The target is an AAA+ superfamily ATPase from Corynebacterium, possibly a single domain of it.

Target sequence: MFHLRTQNGDHEVDLVVEGQRGALVGIEVKLSGAIDDRDVRHLHWFKGQMKGKVTDLAVLSSGRHAYRRSDGIAVIPLALLGL

Starting minibinder: SSEEARRRARLLIRAGEALAFLLKRLGFGEARYTVNTPEGTYVVKTAEELREFFRDYAEKVLREA

Computed backbone of the complex, before any changes:
Amino acid sequence: MFHLRTQNGDHEVDLVVEGQRGALVGIEVKLSGAIDDRDVRHLHWFKGQMKGKVTDLAVLSSGRHAYRRSDGIAVIPLALLGL
Amino acid sequence: SSEEARRRARLLIRAGEALAFLLKRLGFGEARYTVNTPEGTYVVKTAEELREFFRDYAEKVLREA
Repeated sequence: MFHLRTQNGDHEVDLVVEGQRGALVGIEVKLSGAIDDRDVRHLHWFKGQMKGKVTDLAVLSSGRHAYRRSDGIAVIPLALLGL
Repeated sequence: SSEEARRRARLLIRAGEALAFLLKRLGFGEARYTVNTPEGTYVVKTAEELREFFRDYAEKVLREA
């Protein structure tokens, strides 16, 4: 499999965080500034597989604006965290 | 290109730092972090280990550029 990480452009890493009591957060790291529906397809699939255990979904991006998409996914710019 | 690789590496390092900072603040300082990459799936157990994973991954990106 040559380009799993490029299925949605600059997608590099998927991260699943499982906290105590089994709550799940799905996070994608995209190295592009623009986030479209293709970029979040895997997160939607993940939420559907986990039968209500997913408490949040997020994308880290190289863009400039923090926002929630209409589908509820948080977009978090790396620059917002000031690091 | 090596310029693109350096850019990607910097963003990956920033992502690891941002995730470690944010997840510790949200109460996920110790959690099960499953990281999927094109080369495999890895599990780490702390936000600091996650930060180091991203740093190591960024170094790999530079080596393979």

All structures here were computed, so every effect on binding is a prediction rather than a measurement.

## Trial 1: R14W/A31E

Binder Arg14, in helix 1, hydrogen-bonded to the backbone of target Leu83, while Ala31, in a binder loop, grazed target Val17, Glu18 and Gly19. The substitutions brought a large predicted loss against the starting design. Trp14 lay against target Leu78 and Leu83, but binder Ala15 lost its contact with Leu78. The indole may have displaced the helix, or Glu31 may have been uncomfortable beside the acidic target Glu18.

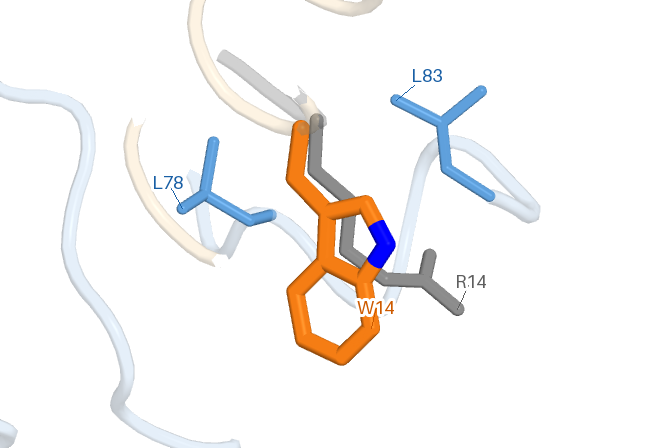
R14W beside target Leu78 and Leu83, with the old side chain gray, the new one orange and target residues blue. These views use one predicted model apiece and draw its polar contacts as dashes; the text goes by what most predictions agree on, which may be fewer bonds.

## Trial 2: R8L/A31S

Binder Arg8, in helix 1, formed a salt bridge with target Glu12 and leaned on target Leu31; Ala31 was peripheral. The modelled interface deteriorated sharply, and no reliable pose emerged. Leucine cannot make the salt bridge, a plausible cause, although the serine's effect could not be separated.

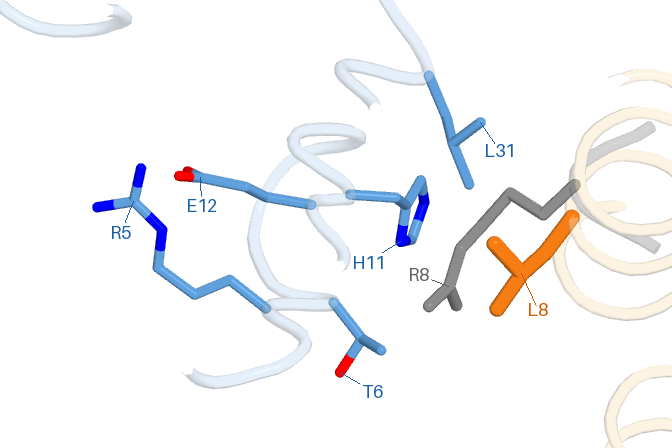
R8L with nearby target residues, including Glu12 and Leu31.

## Trial 3: R14P/Y57W

This trial replaced binder Arg14, bonded to target Leu83, and Tyr57 of helix 2, which rested on target Val13. The pair was predicted to be strongly deleterious. Both new residues still touched those partners, but binder Leu11 lost target Ser62 and Leu78. Proline lacks a backbone amide hydrogen and probably distorted helix 1.

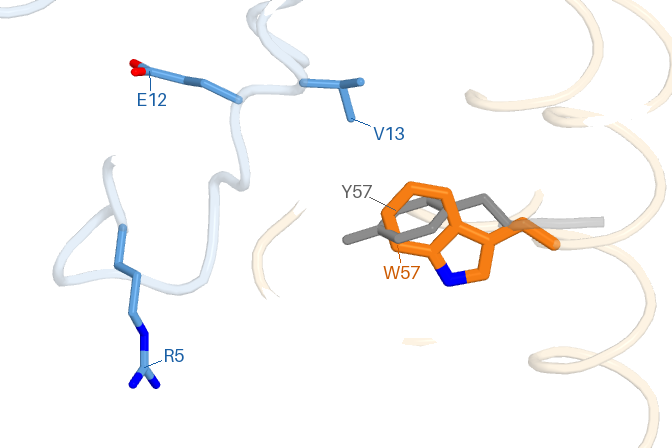
Y57W near target Arg5, Glu12 and Val13.

## Trial 4: A15I/Y57I

Binder Ala15, in helix 1, touched target Leu78, and binder Tyr57 touched target Val13. With isoleucine at both sites, the modelled interaction got weaker. Ile15 reached target Val29 as well as Leu78, but Ile57 had no stable partner, and binder Arg8, Leu11 and Phe54 all lost packing. Extra bulk at position 15 may have propped the helix away from the surface.

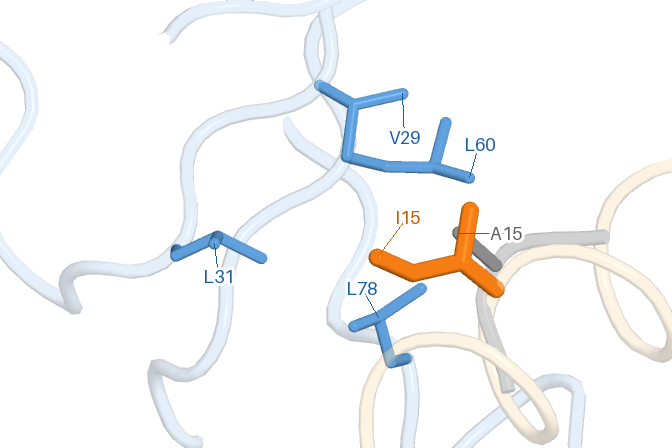
A15I among target Val29, Leu31, Leu60 and Leu78.

## Trial 5: N36T/T37V

In binder strand 1, Asn36 paired through its backbone with target Asp14 and also lay against it, while Thr37 only brushed target Glu12 and Val13. The result was a predicted gain, and this variant became the incumbent. Thr36 kept the backbone bond, and Val37 settled onto target Val13. Exchanging a hydroxyl for a methyl probably suited that nonpolar neighbour, though neither substitution was tested alone.

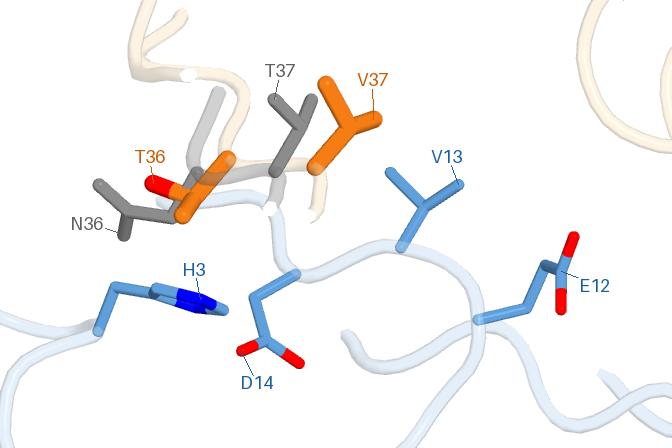
N36T/T37V with target His3, Glu12, Val13 and Asp14.

## Trial 6: R7N/L22V

Along binder helix 1, Arg7 hydrogen-bonded to the backbone of target Leu31, and Leu22 contacted target Ile76. Shortening both was predicted to be deleterious. Neither Asn7 nor Val22 held a lasting contact, presumably for lack of reach.

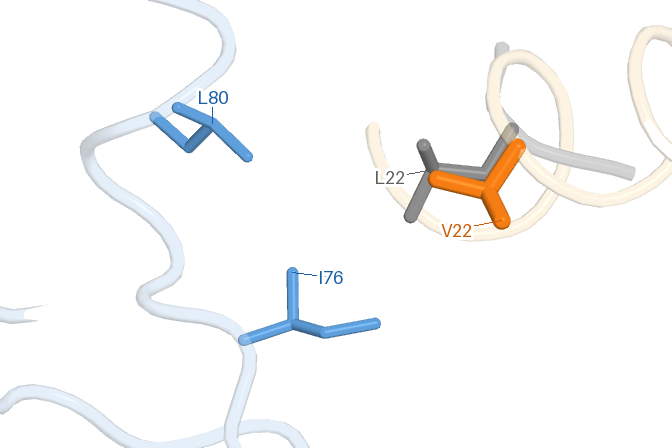
L22V near target Ile76 and Leu80.

## Trial 7: L19S/L22E

Binder Leu19, in helix 1, nestled among target Leu15, Ile27 and Leu60, with binder Leu22 nearby on target Ile76. A large predicted loss followed, and the binder could not be placed with confidence. A small hydroxyl and a carboxylate were probably poor replacements for leucines covering a hydrophobic sheet.

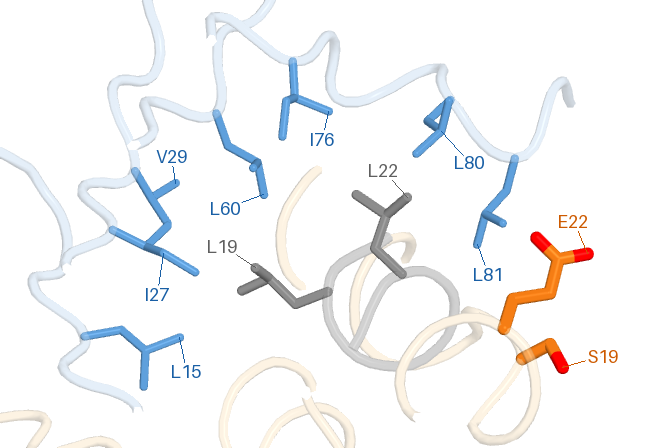
L19S/L22E superimposed on the incumbent's pose, near target Leu15, Ile27, Leu60 and Ile76.

## Trial 8: L22F/A31M

Binder Leu22 met target Ile76, whereas Ala31 skimmed target Val17 and Glu18. Enlarging both made the modelled interaction much weaker. Phe22 had no persistent contact, Met31 touched target Gly19, and binder Arg32 gained a salt bridge to target Glu18. Losing Ile76 may have mattered, but the contacts do not explain so large a drop.

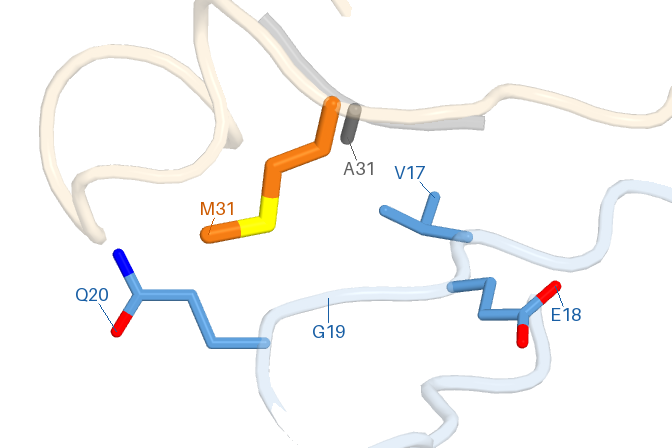
A31M beside target Val17 through Gln20.

## Trial 9: L12V/Y33E

Binder Leu12, in helix 1, lay at the fringe of target Glu12 and Val13, while Tyr33, in strand 1, covered target Leu15 and Val17. The modelled interface deteriorated severely, leaving no dependable pose. The likelier cause was Glu33, which would put a charge where a ring had shielded nonpolar side chains.

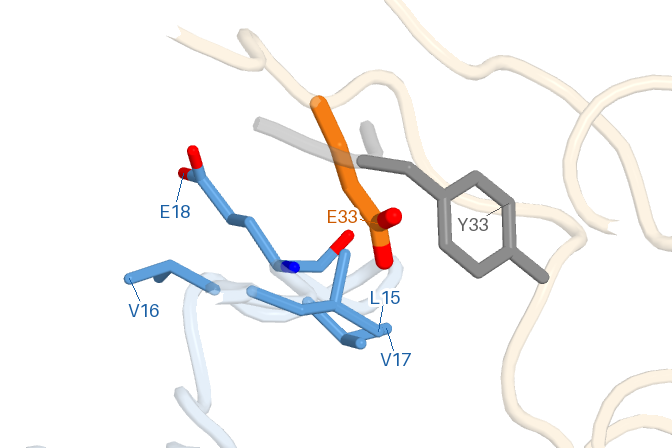
Y33E superimposed on the incumbent's pose, beside target Leu15 through Glu18.

## Trial 10: F28Y/Y33F

Binder Phe28, in the loop after helix 1, contacted target Val17 and Gly19, and binder Tyr33 contacted target Leu15 and Val17. The exchange was predicted to be beneficial, and both substitutions joined the incumbent. Each ring kept its partners, so the contacts offer no explanation. Perhaps a hydroxyl is more easily solvated in the loop than against the target's sheet.

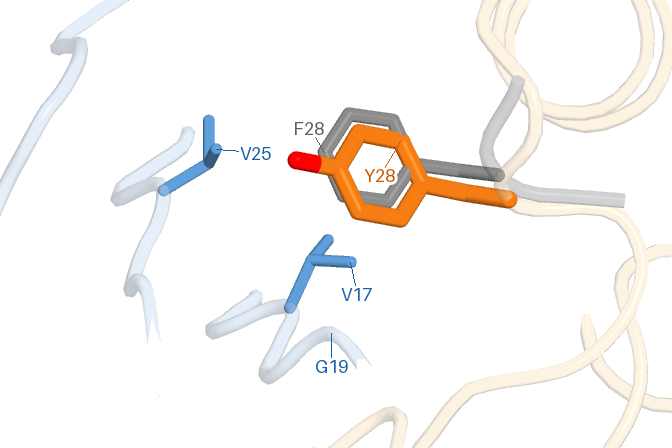
F28Y with target Val17, Gly19 and Val25.

## Trial 11: T41E/F54I

Binder Thr41, in strand 2, had no regular partner, whereas Phe54, in helix 2, bridged target Val13 and Val29. The modelled interaction got weaker. Glu41 just grazed target Met1 and His3, Ile54 lost both valines, and binder Leu11 came off target Leu31, Ser62 and Leu78. The phenyl ring's reach may have helped seat both helices.

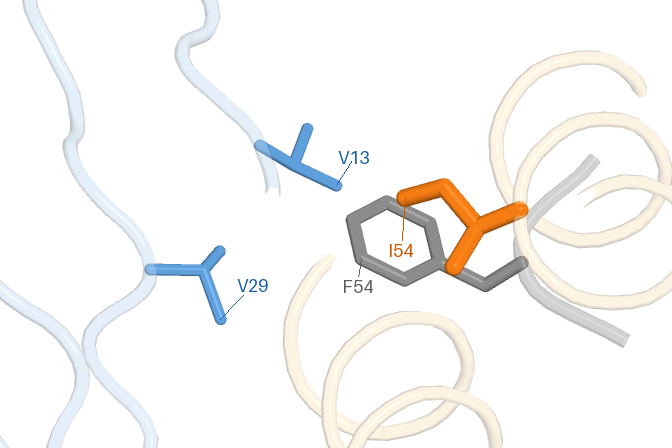
F54I near target Val13 and Val29.

## Trial 12: R8K/L50N

Binder Arg8 engaged target Glu12 and Leu31, and Leu50, in helix 2, sat against target Leu15. These substitutions were predicted to be highly deleterious, and no trustworthy pose resulted. Since lysine keeps the positive charge, suspicion falls more on Asn50, a polar amide in a hydrophobic site.

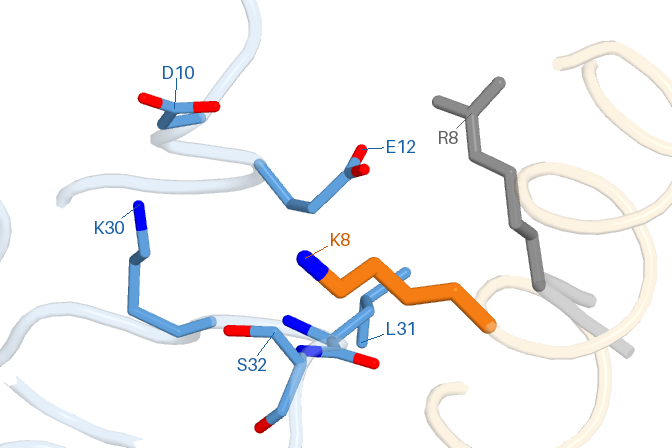
R8K superimposed on the incumbent's pose, near target Asp10, Glu12 and Leu31.

## Trial 13: L12Y/L23E

In the incumbent's helix 1, Leu12 touched target Leu31 and Leu23 touched target Val17. Replacing them gave a large predicted loss, with the binder's placement uncertain. Glu23 would bring a charge into the nonpolar cluster around target Val17, and Tyr12 may have added crowding.

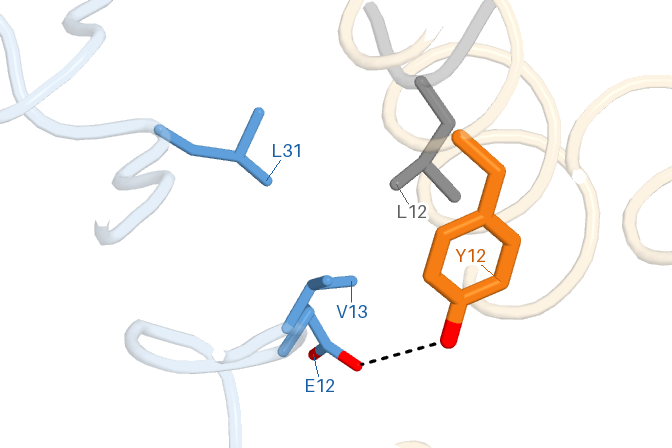
L12Y with target Glu12, Val13 and Leu31.

## Trial 14: A18V/R32E

Binder Ala18, in helix 1, contacted target Leu81, and Arg32, in strand 1, paired through its backbone with target Glu18. The combination was predicted to be neutral, so the incumbent stayed. Val18 reached target Leu60, Leu78, Leu80 and Leu81, while Glu32 kept the backbone bond but brought its negative charge close to Glu18. Added packing and repulsion may have cancelled.

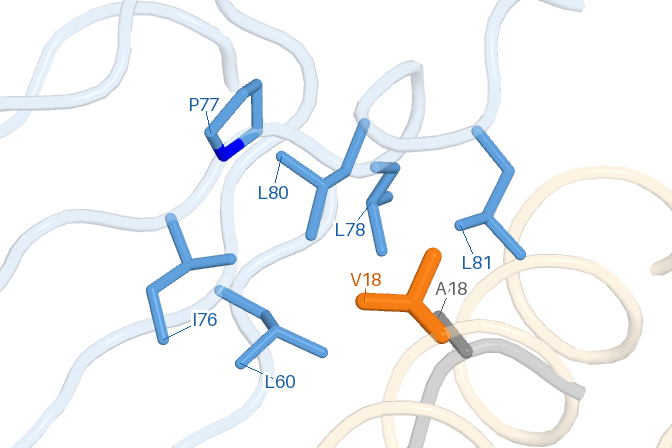
A18V among target residues including Leu60, Leu78, Leu80 and Leu81.

## Trial 15: R8I/L11V

Binder Arg8 held target Glu12 and Leu31, and one turn along the helix, Leu11 spanned target Leu31, Ser62 and Leu78. The modelled interface deteriorated. Ile8 touched target His11 but offered no salt bridge, and Val11 retained only Leu31. Both side chains were probably too short, and their beta branching also suits a helix poorly.

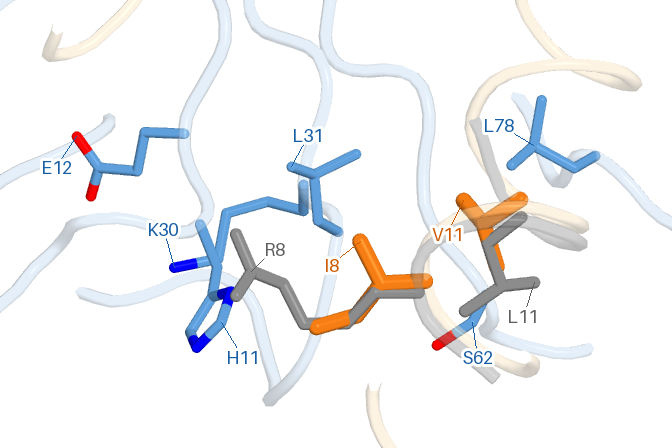
R8I/L11V near target His11, Glu12, Leu31, Ser62 and Leu78.

## Trial 16: R8E/F33L

This trial reversed the charge of binder Arg8, the partner of target Glu12, and trimmed binder Phe33, which covered target Leu15 and Val17. The modelled interaction became far weaker. Glu8 kept target Leu31 and hydrogen-bonded to target His11, but sat near target Asp10. Leu33 retained only Val17, and binder Leu11 lost target Leu78. Repulsion from the acidic loop and thinner packing could both have contributed.

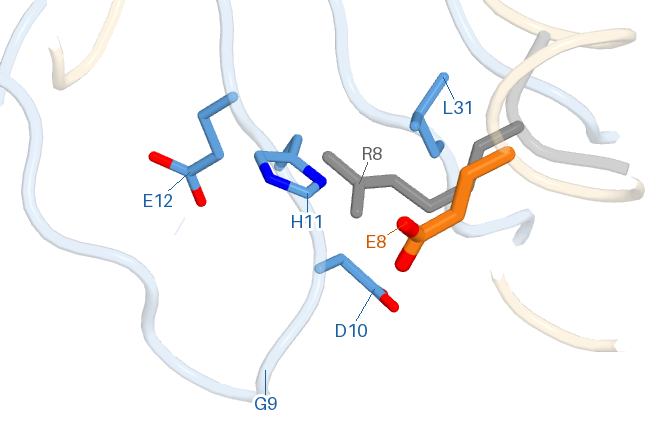
R8E beside target Asp10, His11, Glu12 and Leu31.

## Trial 17: L26M/T36N

Binder Leu26, late in helix 1, had no consistent target contact, and Thr36 made only its backbone bond to target Asp14. Introducing methionine and restoring asparagine improved the modelled interface, and both were carried forward. Asn36 kept the strand pairing, hydrogen-bonded to the backbone of target Phe2 and lay against target His3. Met26 scarcely reached target Asp56, while binder Ala18 and Tyr28 picked up target Leu80 and Val25, respectively. The amide's contacts seem the likelier explanation, which would suggest that the predicted gain in trial 5 owed more to Val37.

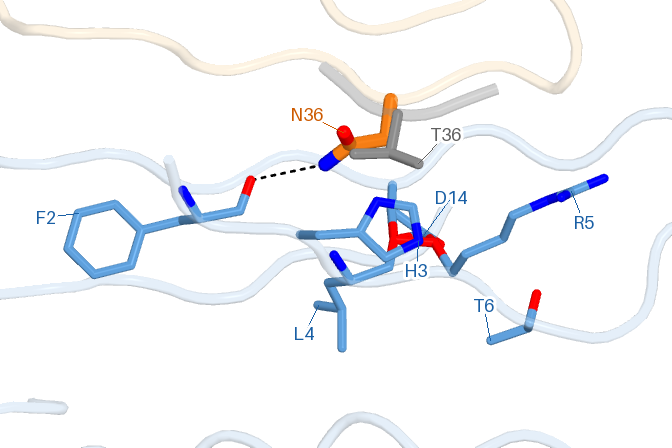
T36N with target residues including Phe2, His3 and Asp14.

## Trial 18: F21H/N36R

Binder Phe21, in helix 1, rested on target Leu81, and binder Asn36 engaged target Phe2, His3 and Asp14. The outcome was a predicted loss. His21 made only glancing contact with Leu81, and Arg36 kept just the backbone pairing. Histidine was probably too polar for that leucine, and arginine too long to stand in for the amide.

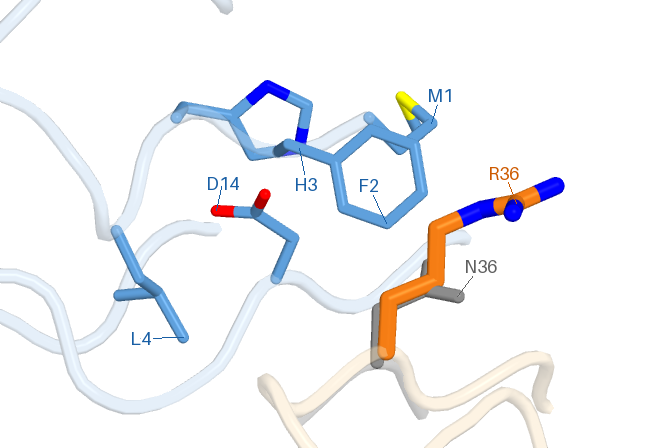
N36R near target Phe2, His3 and Asp14.

## What this target wants

The best design came from trial 17. It carried L26M/F28Y/Y33F/T37V, a large predicted gain over the start.

Final sequence: SSEEARRRARLLIRAGEALAFLLKRMGYGEARFTVNVPEGTYVVKTAEELREFFRDYAEKVLREA

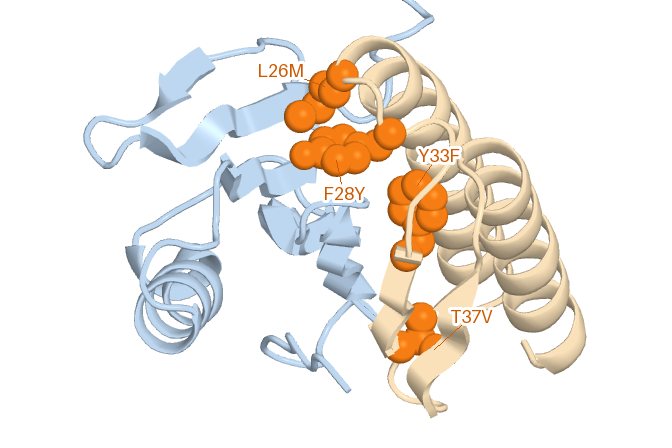
The final complex, with the target pale blue, the binder pale orange and side chains that differ from the start as orange spheres.

The predictions favor a binder strand whose backbone, at positions 32, 34 and 36, pairs with target Glu18, Val16 and Asp14. Along that strand they favor phenylalanine at 33 over target Leu15 and Val17, asparagine at 36 reaching target Phe2 and His3, and valine at 37 against target Val13.

Beside the strand, they favor hydrophobic cover for the target's sheet: binder leucines at 19, 23 and 50, and aromatic rings at 28 and 54. Helix 1 fared best with Leu11, Phe21 and Leu22 retained, and with arginines at 7 and 8 to reach the backbone of target Leu31 and the target's acidic loop around Asp10 and Glu12.

The predictions disfavor polar or charged residues in the hydrophobic patch, an acid at binder position 8, proline within helix 1, and shortened anchoring side chains. Extra bulk or extra contacts did not guarantee a predicted gain. Because substitutions always came in pairs, each preference for a single position remains an inference.